Biochemist: A histidine sits on a strand of our target, a CD59 glycoprotein-like protein from Euteleosteomorpha, in a site it shares with methionines, a leucine and an aspartate. The binder is a nanobody, and both chains are numbered sequentially.

Target: MERCQYSDRYRTMKFLVLSLALALVFTTGSSLNCHRCVSRHAGQSCDLIMESCKPGKDACAAAKFTRAPFGQYQKCMAMSDCEMLKRNSYIEMKCCDGDMCNTF

Starting nanobody: DVQLVESGGGLVQPGGSLRLSCAASGDTFSIFLMGWYRQAPGKQRELVATITSKGSINYADSVKGRFTISRDNAKNTVYLQMNSLRPEDTAVYYCNALVRVGGTRLKEYWGQGTLVTVSS

Predicted complex (target, then binder):
């Protein structure tokens, strides 16, 4: 009697934990959206475009180059790559992880 | 098409508060992002704040900690609560919406603007 009740409760808790874990995995599949613009020279305009980030790109980047031809870009990027590029003195770089956060 | 109507502008003393509203109508289920821009006399229009349909928020540095953007999805309305107002906040405030029109393409819509004057 007690062992059957204990085993049923333990099995029920295992199913609840497994269901919750599966739900969390399912919900973590959502992608980040970022502004998308690549300008190779200062003063070039872009069309209004968004990028849905592919797996592995968990940040939005906005970069301005302080050397000629003074290009700039806004796009999805891995946060680690974005932070590494931030170390360059010729790049004014913003790295963020909110939807459409990569505004200048 | 989307139509945007701002309200809530006016004259306020420095240190005061105002709340701006922007009501969206028309094909509003495709709205991806709404926000506020402002243009002071003789200056270029500048971003103030944005909020996405998922609720992600971005502010210009000049207004962080003083302004708050929020959204009422049921009313398709965004609000800008402006606290601790300064004379340099004087501008015409424009509501803006980015609407998803296919794939990755966005279309931009603007309101007519509402004047905010901060003056002692």
């Amino acid at each position: 009697m007690e062992r059957c009740q204990y085993s049923d409760r333990y099995r029920t808790m295992k199913f609840l934990v497994l269901s919750l874990a599966l739900a969390l995995v399912f919900t973590t599949g959502s992608s980040l959206n970022c502004h998308r613009c690549v300008s190779r020279h200062a003063g070039q305009s872009c069309d209004l475009i968004m990028e849905s980030c592919k797996p592995g790109k968990d940040a939005c980047a906005a970069a301005k180059f302080t050397r000629a031809p003074f290009g700039q870009y806004q796009k999805c990027m891995a946060m680690s790559d974005c932070e590494m590029l931030k170390r360059n003195s010729y790049i004014e770089m913003k790295c963020c992880d909110g939807d459409m956060c990569n505004t200048f | 098409d989307v139509q945007l109507v701002e309200s809530g502008g006016g004259l306020v003393q420095p240190g005061g508060s105002l709340r701006l509203s922007c009501a969206a109508s028309g094909d509003t289920f495709s709205i991806f992002l709404m926000g506020w821009y402002r243009q002071a006399p003789g200056k270029q229009r500048e971003l103030v704040a944005t909020i996405t349909s998922k609720g992600s928020i971005n502010y210009a540095d000049s207004v962080k900690g003083r302004f708050t953007i929020s959204r009422d999805n049921a009313k398709n309305t965004v609000y800008l609560q402006m606290n601790s107002l300064r004379p340099e906040d004087t501008a015409v405030y424009y509501c803006n919406a980015l609407v998803r029109v296919g794939g990755t393409r966005l279309k931009e819509y603007w309101g007519q603007g509402t004047l905010v004057t901060v003056s002692s």

Structural biologist: Every structure and binding outcome here is computed, and none is measured. Initially, the nanobody's CDR3 pairs backbone to backbone with target L48 and M50, CDR2 gathers around target D99, and CDR1 leans on the methionines. Each variant is built on and compared with the best design so far, the reference.

Biochemist: With T104E and L106A in CDR3, is the nanobody predicted to hold on as well as before?

Structural biologist: No, far less well, and without a reliable pose. Binder T104 and L106 provide that backbone pairing, and both pack against target M50. Adding charge and removing bulk may each spoil this greasy patch.

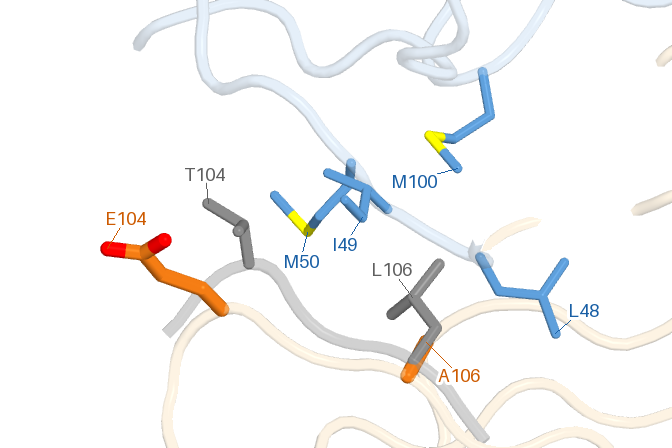
T104E and L106A laid onto the reference pose near target L48 and M50, with old side chains gray, new ones orange and target residues blue. Here and below, any dashes link polar atoms that lie close in one sampled model; the text follows the consensus of the predictions, so the two can differ.

Biochemist: Do L98I and T104W, both in CDR3, improve or worsen predicted binding?

Structural biologist: They worsen it greatly, leaving the placement uncertain. Binder L98 only grazes target H35 and L48, whereas T104 lies against M50. Tryptophan may be too bulky there, though I can't separate the edits.

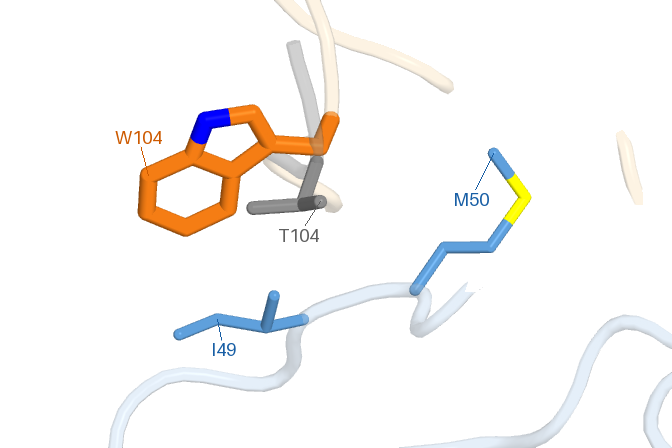
T104W beside target I49 and M50.

Biochemist: Do F32E in CDR1 and L98R improve modelled recognition?

Structural biologist: Yes, and this becomes the reference. Arginine hydrogen-bonds to target H35 and T103 and packs on L48, so a polar tip seems useful there. Glutamate keeps the phenylalanine's contact with target M50 but gives up N33 and M100. Elsewhere, binder T52 gains a hydrogen bond to target D99 and L106 reaches I49, while L33 and T104 lose packing. The credit belongs to the pair.

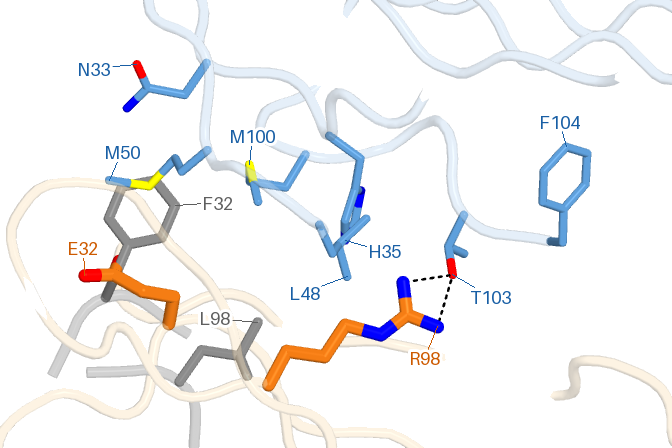
L98R and F32E with target H35, L48, M50 and T103.

Biochemist: How do R98W and R105P in CDR3 change expected affinity?

Structural biologist: They probably lower it sharply, and no dependable pose emerges. Tryptophan replaces the arginine that bonds to target H35 and T103. Proline removes a salt bridge to target D47 and may distort the neighbouring backbone pairing.

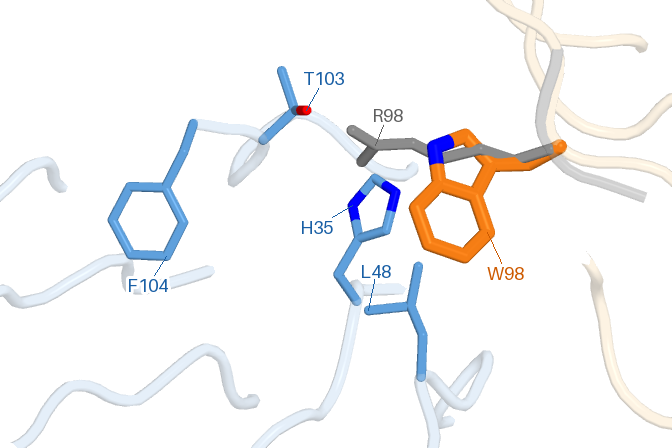
R98W laid onto the reference pose near target H35 and T103.

Biochemist: Does the R98P and L106G variant keep its modelled grip?

Structural biologist: No, it fares far worse, with no settled position. Proline cannot donate arginine's hydrogen bonds, and glycine has no side chain to cover target L48, I49 and M50. Both could also reshape CDR3.

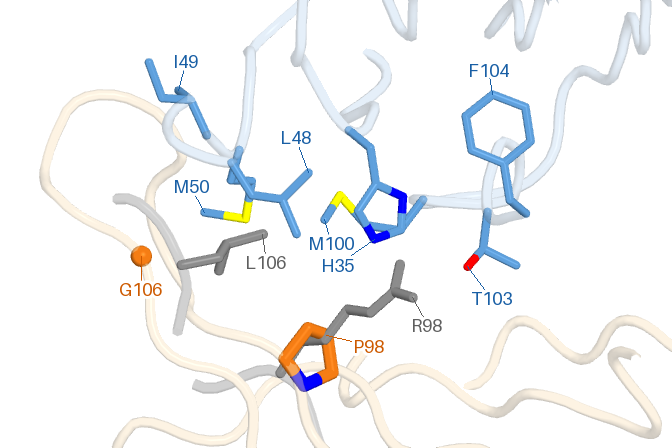
L106G and R98P laid onto the reference pose near target H35, L48 and M50.

Biochemist: Are N58H in CDR2 and L106N predicted to help or hurt?

Structural biologist: They hurt badly, and the pose is unreliable. Binder N58 only brushes target K94 and C101, so I suspect L106N more. Asparagine is near leucine in size, but brings a polar amide to a hydrophobic surface.

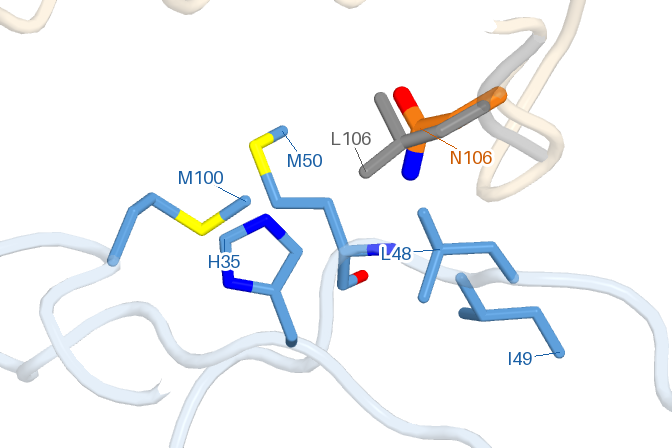
L106N laid onto the reference pose near target L48, I49 and M50.

Biochemist: Do R98Q and E108Q in CDR3 bring better recognition?

Structural biologist: No, predicted recognition is about the same, so the reference stays. Q98 keeps the hydrogen bond to target H35 but loses T103 and L48. Q108 picks up L48, and binder N58 bonds to the target's D99 backbone. A positive charge at 98 appears dispensable.

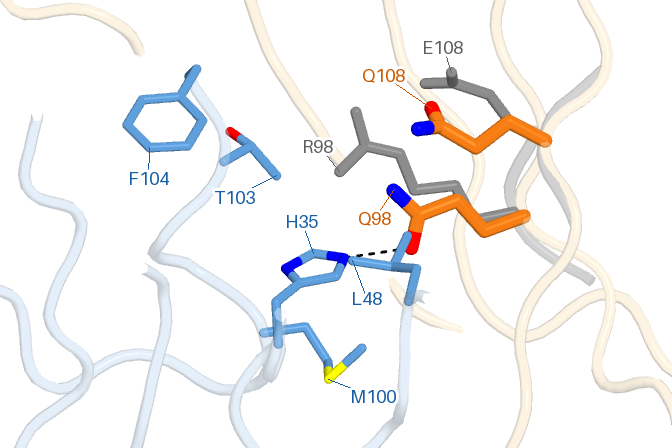
R98Q and E108Q with target H35, L48 and T103.

Biochemist: What do N58L and R98K do to computed affinity?

Structural biologist: They probably leave it unchanged, and neither is kept. Lysine still bonds to target H35 and packs on L48, without bonding to T103. L58 settles against target C101, while binder S56 loses its bond to the D99 backbone.

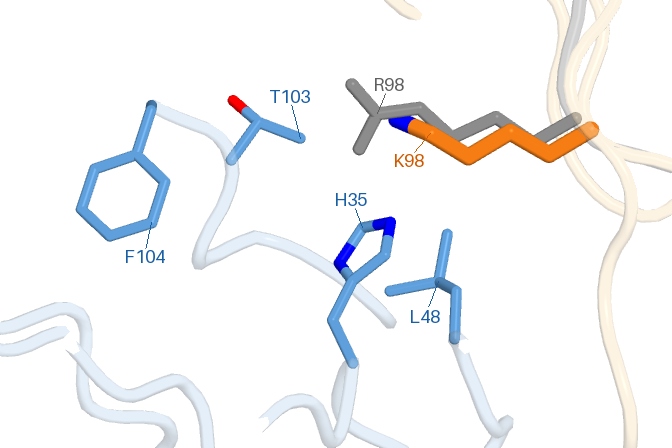
R98K with target H35, L48 and T103.

Biochemist: With S56G in CDR2 and R98S, does the nanobody hold on as well?

Structural biologist: No, it is predicted to hold less well. Glycine gives up the packing and hydrogen bond at target D99, and serine seems too short to do more than skim H35. Binder K54 gains a salt bridge to D99, apparently too little compensation.

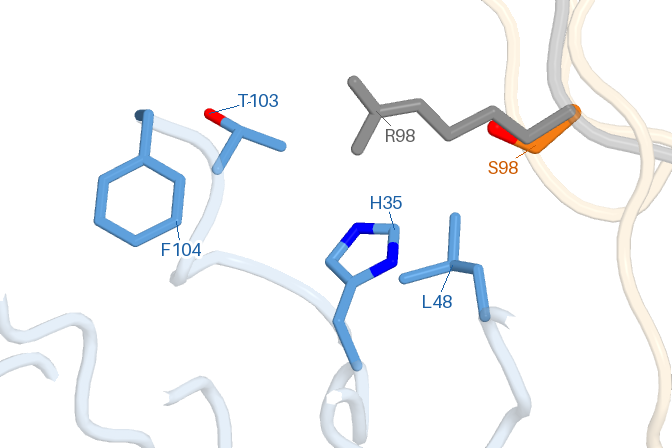
R98S with target H35, L48 and T103.

Biochemist: Do R98E and L106A improve or worsen binding?

Structural biologist: Predicted binding is far worse, with no trustworthy pose. Glutamate cannot donate hydrogen bonds as arginine does, and alanine offers little cover for target L48, I49 and M50. L106A is shared with an earlier poor variant, which makes it suspect without isolating it.

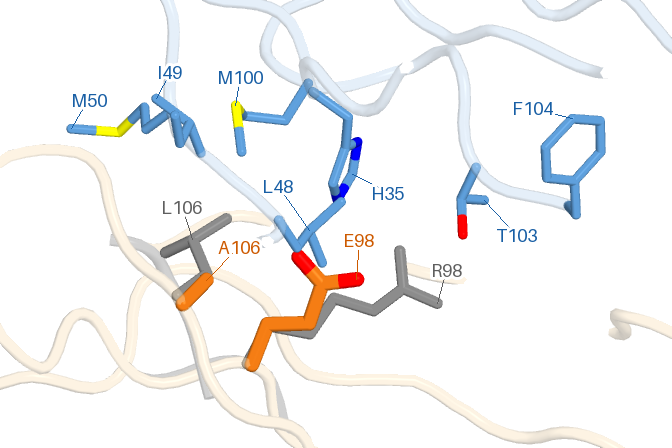
L106A and R98E laid onto the reference pose near target H35, L48 and M50.

Biochemist: Do T50S in CDR2 and R105Y improve recognition?

Structural biologist: No, modelled recognition worsens. Tyrosine packs on target D47 and I49 but cannot keep arginine's salt bridge to D47. Serine loses a faint contact with target T103. The extra packing may not repay those losses.

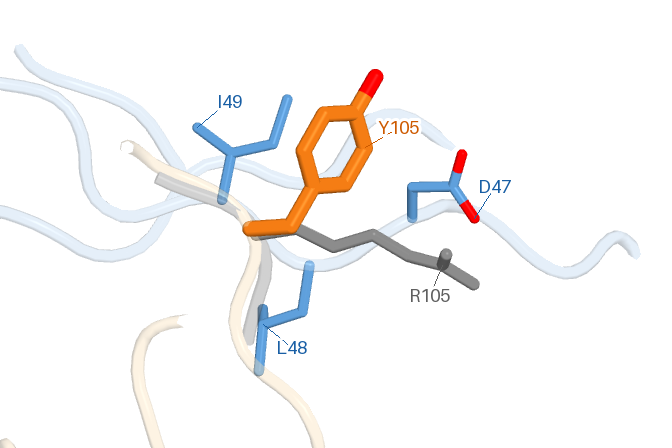
R105Y beside target D47 and I49.

Biochemist: How do T52S and S56Q, both in CDR2, change affinity?

Structural biologist: They are predicted to raise it, giving a new reference. S52 keeps the hydrogen bond to target D99 but no longer touches M100. Q56 trades its bond to the D99 backbone for packing that extends to G98. These contacts don't clearly explain the gain.

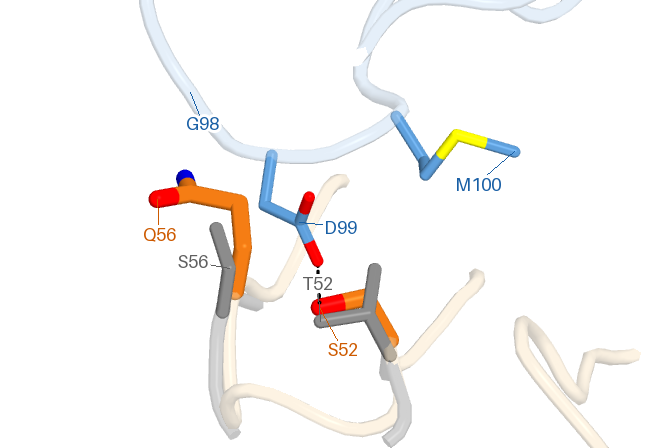
T52S and S56Q with target G98, D99 and M100.

Biochemist: Does the N58E and R98H variant hold on as well as that?

Structural biologist: Yes, even better in the prediction, so both edits carry forward. Like arginine in the preceding reference, histidine bonds to target H35 and packs on H35 and L48. E58 rests on target C101 as asparagine does, and binder R105 loses its salt bridge to D47. The compact ring may fit better, but the contacts leave the reason open.

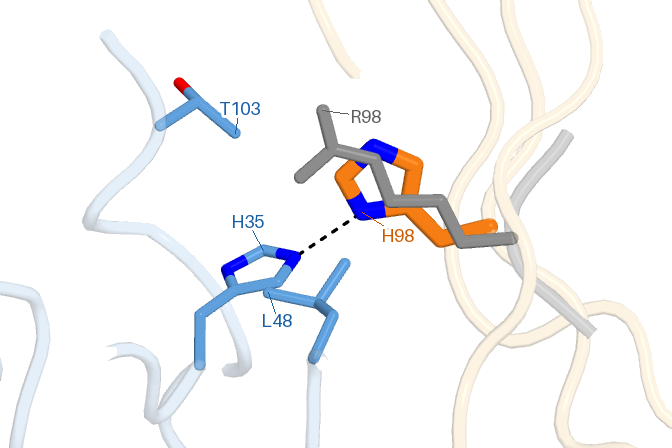
R98H with target H35, L48 and T103.

Biochemist: Do H98Q and T104L help or hurt modelled binding?

Structural biologist: They hurt it. Glutamine keeps the bond to target H35 but loses L48, this time with no Q108 to cover it. L104 keeps the backbone bond to target M50 and adds packing there. Losing L48 may matter, or leucine may suit 104 poorly.

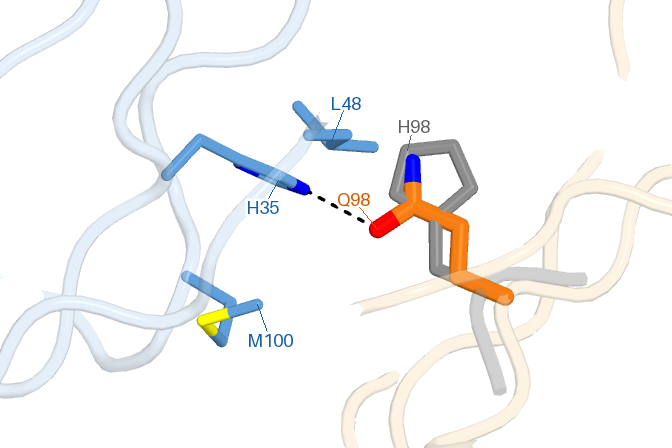
H98Q with target H35, L48 and M100.

Biochemist: Do E32R and L106F confer better recognition?

Structural biologist: No, predicted recognition is far worse. Yet R32, leaving target M50, forms a salt bridge with D99, and binder R105 regains its bridge to D47. F106 keeps leucine's contacts and adds target H35 and M100. The contacts don't account for the drop, so more of them is no guarantee.

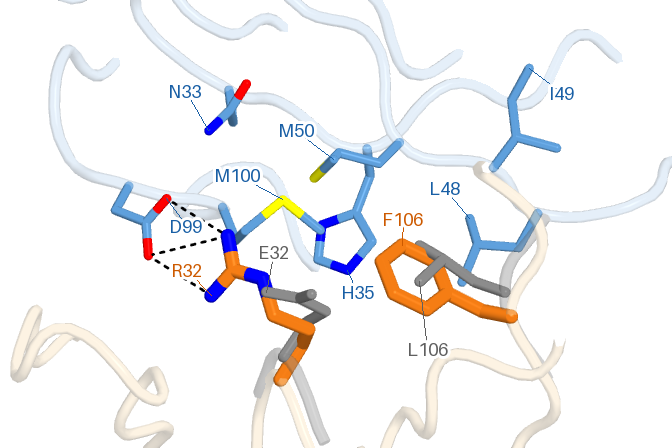
L106F and E32R with target H35, M50, D99 and M100.

Biochemist: How do E32G and L106V change expected affinity?

Structural biologist: They probably lower it greatly. Glycine loses target M50, while valine keeps leucine's partners, perhaps less snugly. Binder S52 loses its bond to target D99, and E58 moves from C101 to a salt bridge with K94. New hydrogen bonds, from binder Y37 to target T103 and from Q56 to the D99 backbone, don't rescue it.

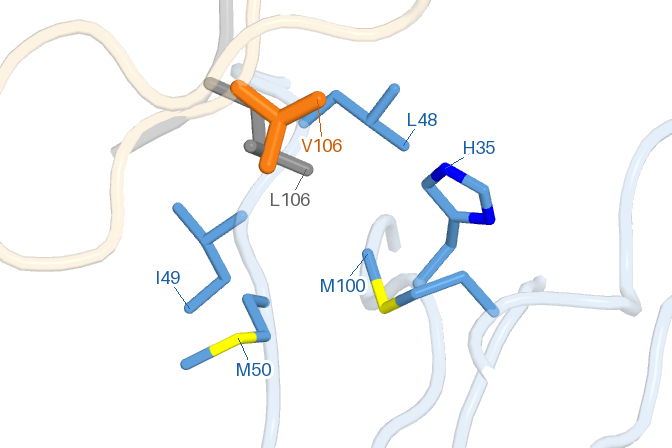
L106V with target L48, I49 and M50.

Biochemist: With S52L and T104N, does the nanobody keep its hold?

Structural biologist: No, its predicted hold is far weaker. N104 preserves the backbone bond to target M50. L52 packs on target D99 and M100 but cannot hydrogen-bond to the carboxylate, and binder K54 loses its packing on D99. A greasy side chain against that charge is a plausible cause.

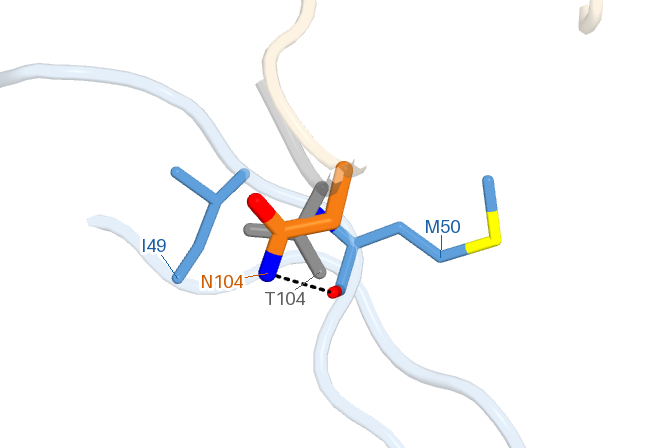
T104N beside target I49 and M50.

Biochemist: Which design comes out best overall?

Structural biologist: The one carrying F32E, T52S, S56Q, N58E and L98H. It is predicted to bind far better than the start, with moderate confidence in its interface.

Its sequence: DVQLVESGGGLVQPGGSLRLSCAASGDTFSIELMGWYRQAPGKQRELVATISSKGQIEYADSVKGRFTISRDNAKNTVYLQMNSLRPEDTAVYYCNAHVRVGGTRLKEYWGQGTLVTVSS

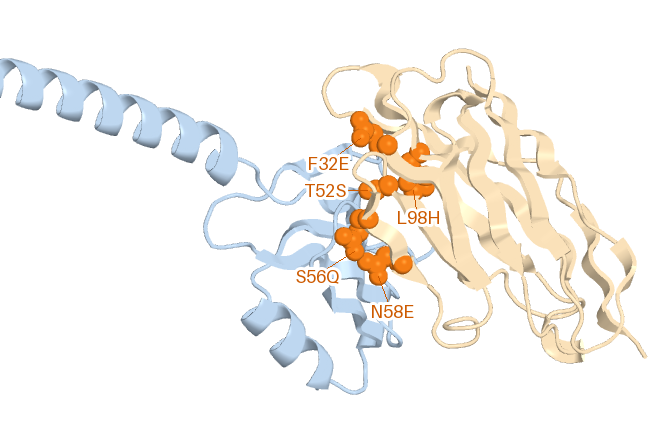
The whole final complex, with the target pale blue, the binder pale orange and side chains that differ from the start as orange spheres.

Biochemist: So what does this target want from a binder?

Structural biologist: Edits come in pairs, so single positions remain inferences. The predictions favor CDR3 backbone pairing with target L48 and M50, with threonine at binder 104 and leucine at 106 covering L48, I49 and M50. Every variant replacing either fares worse. Binder 98 favors a side chain that hydrogen-bonds to target H35 and reaches L48. Histidine is in the best design, and arginine and lysine make those contacts too.

In CDR2, the predictions favor a small hydroxyl at 52 bonding to target D99, with K54 and Q56 packed alongside and E58 on C101. In CDR1, E32 keeps contact with target M50. They argue against proline in CDR3, a tiny, bulky aromatic or acidic residue at 98, glycine at 32 or 56, and trading the hydroxyl at 52 for hydrophobic bulk.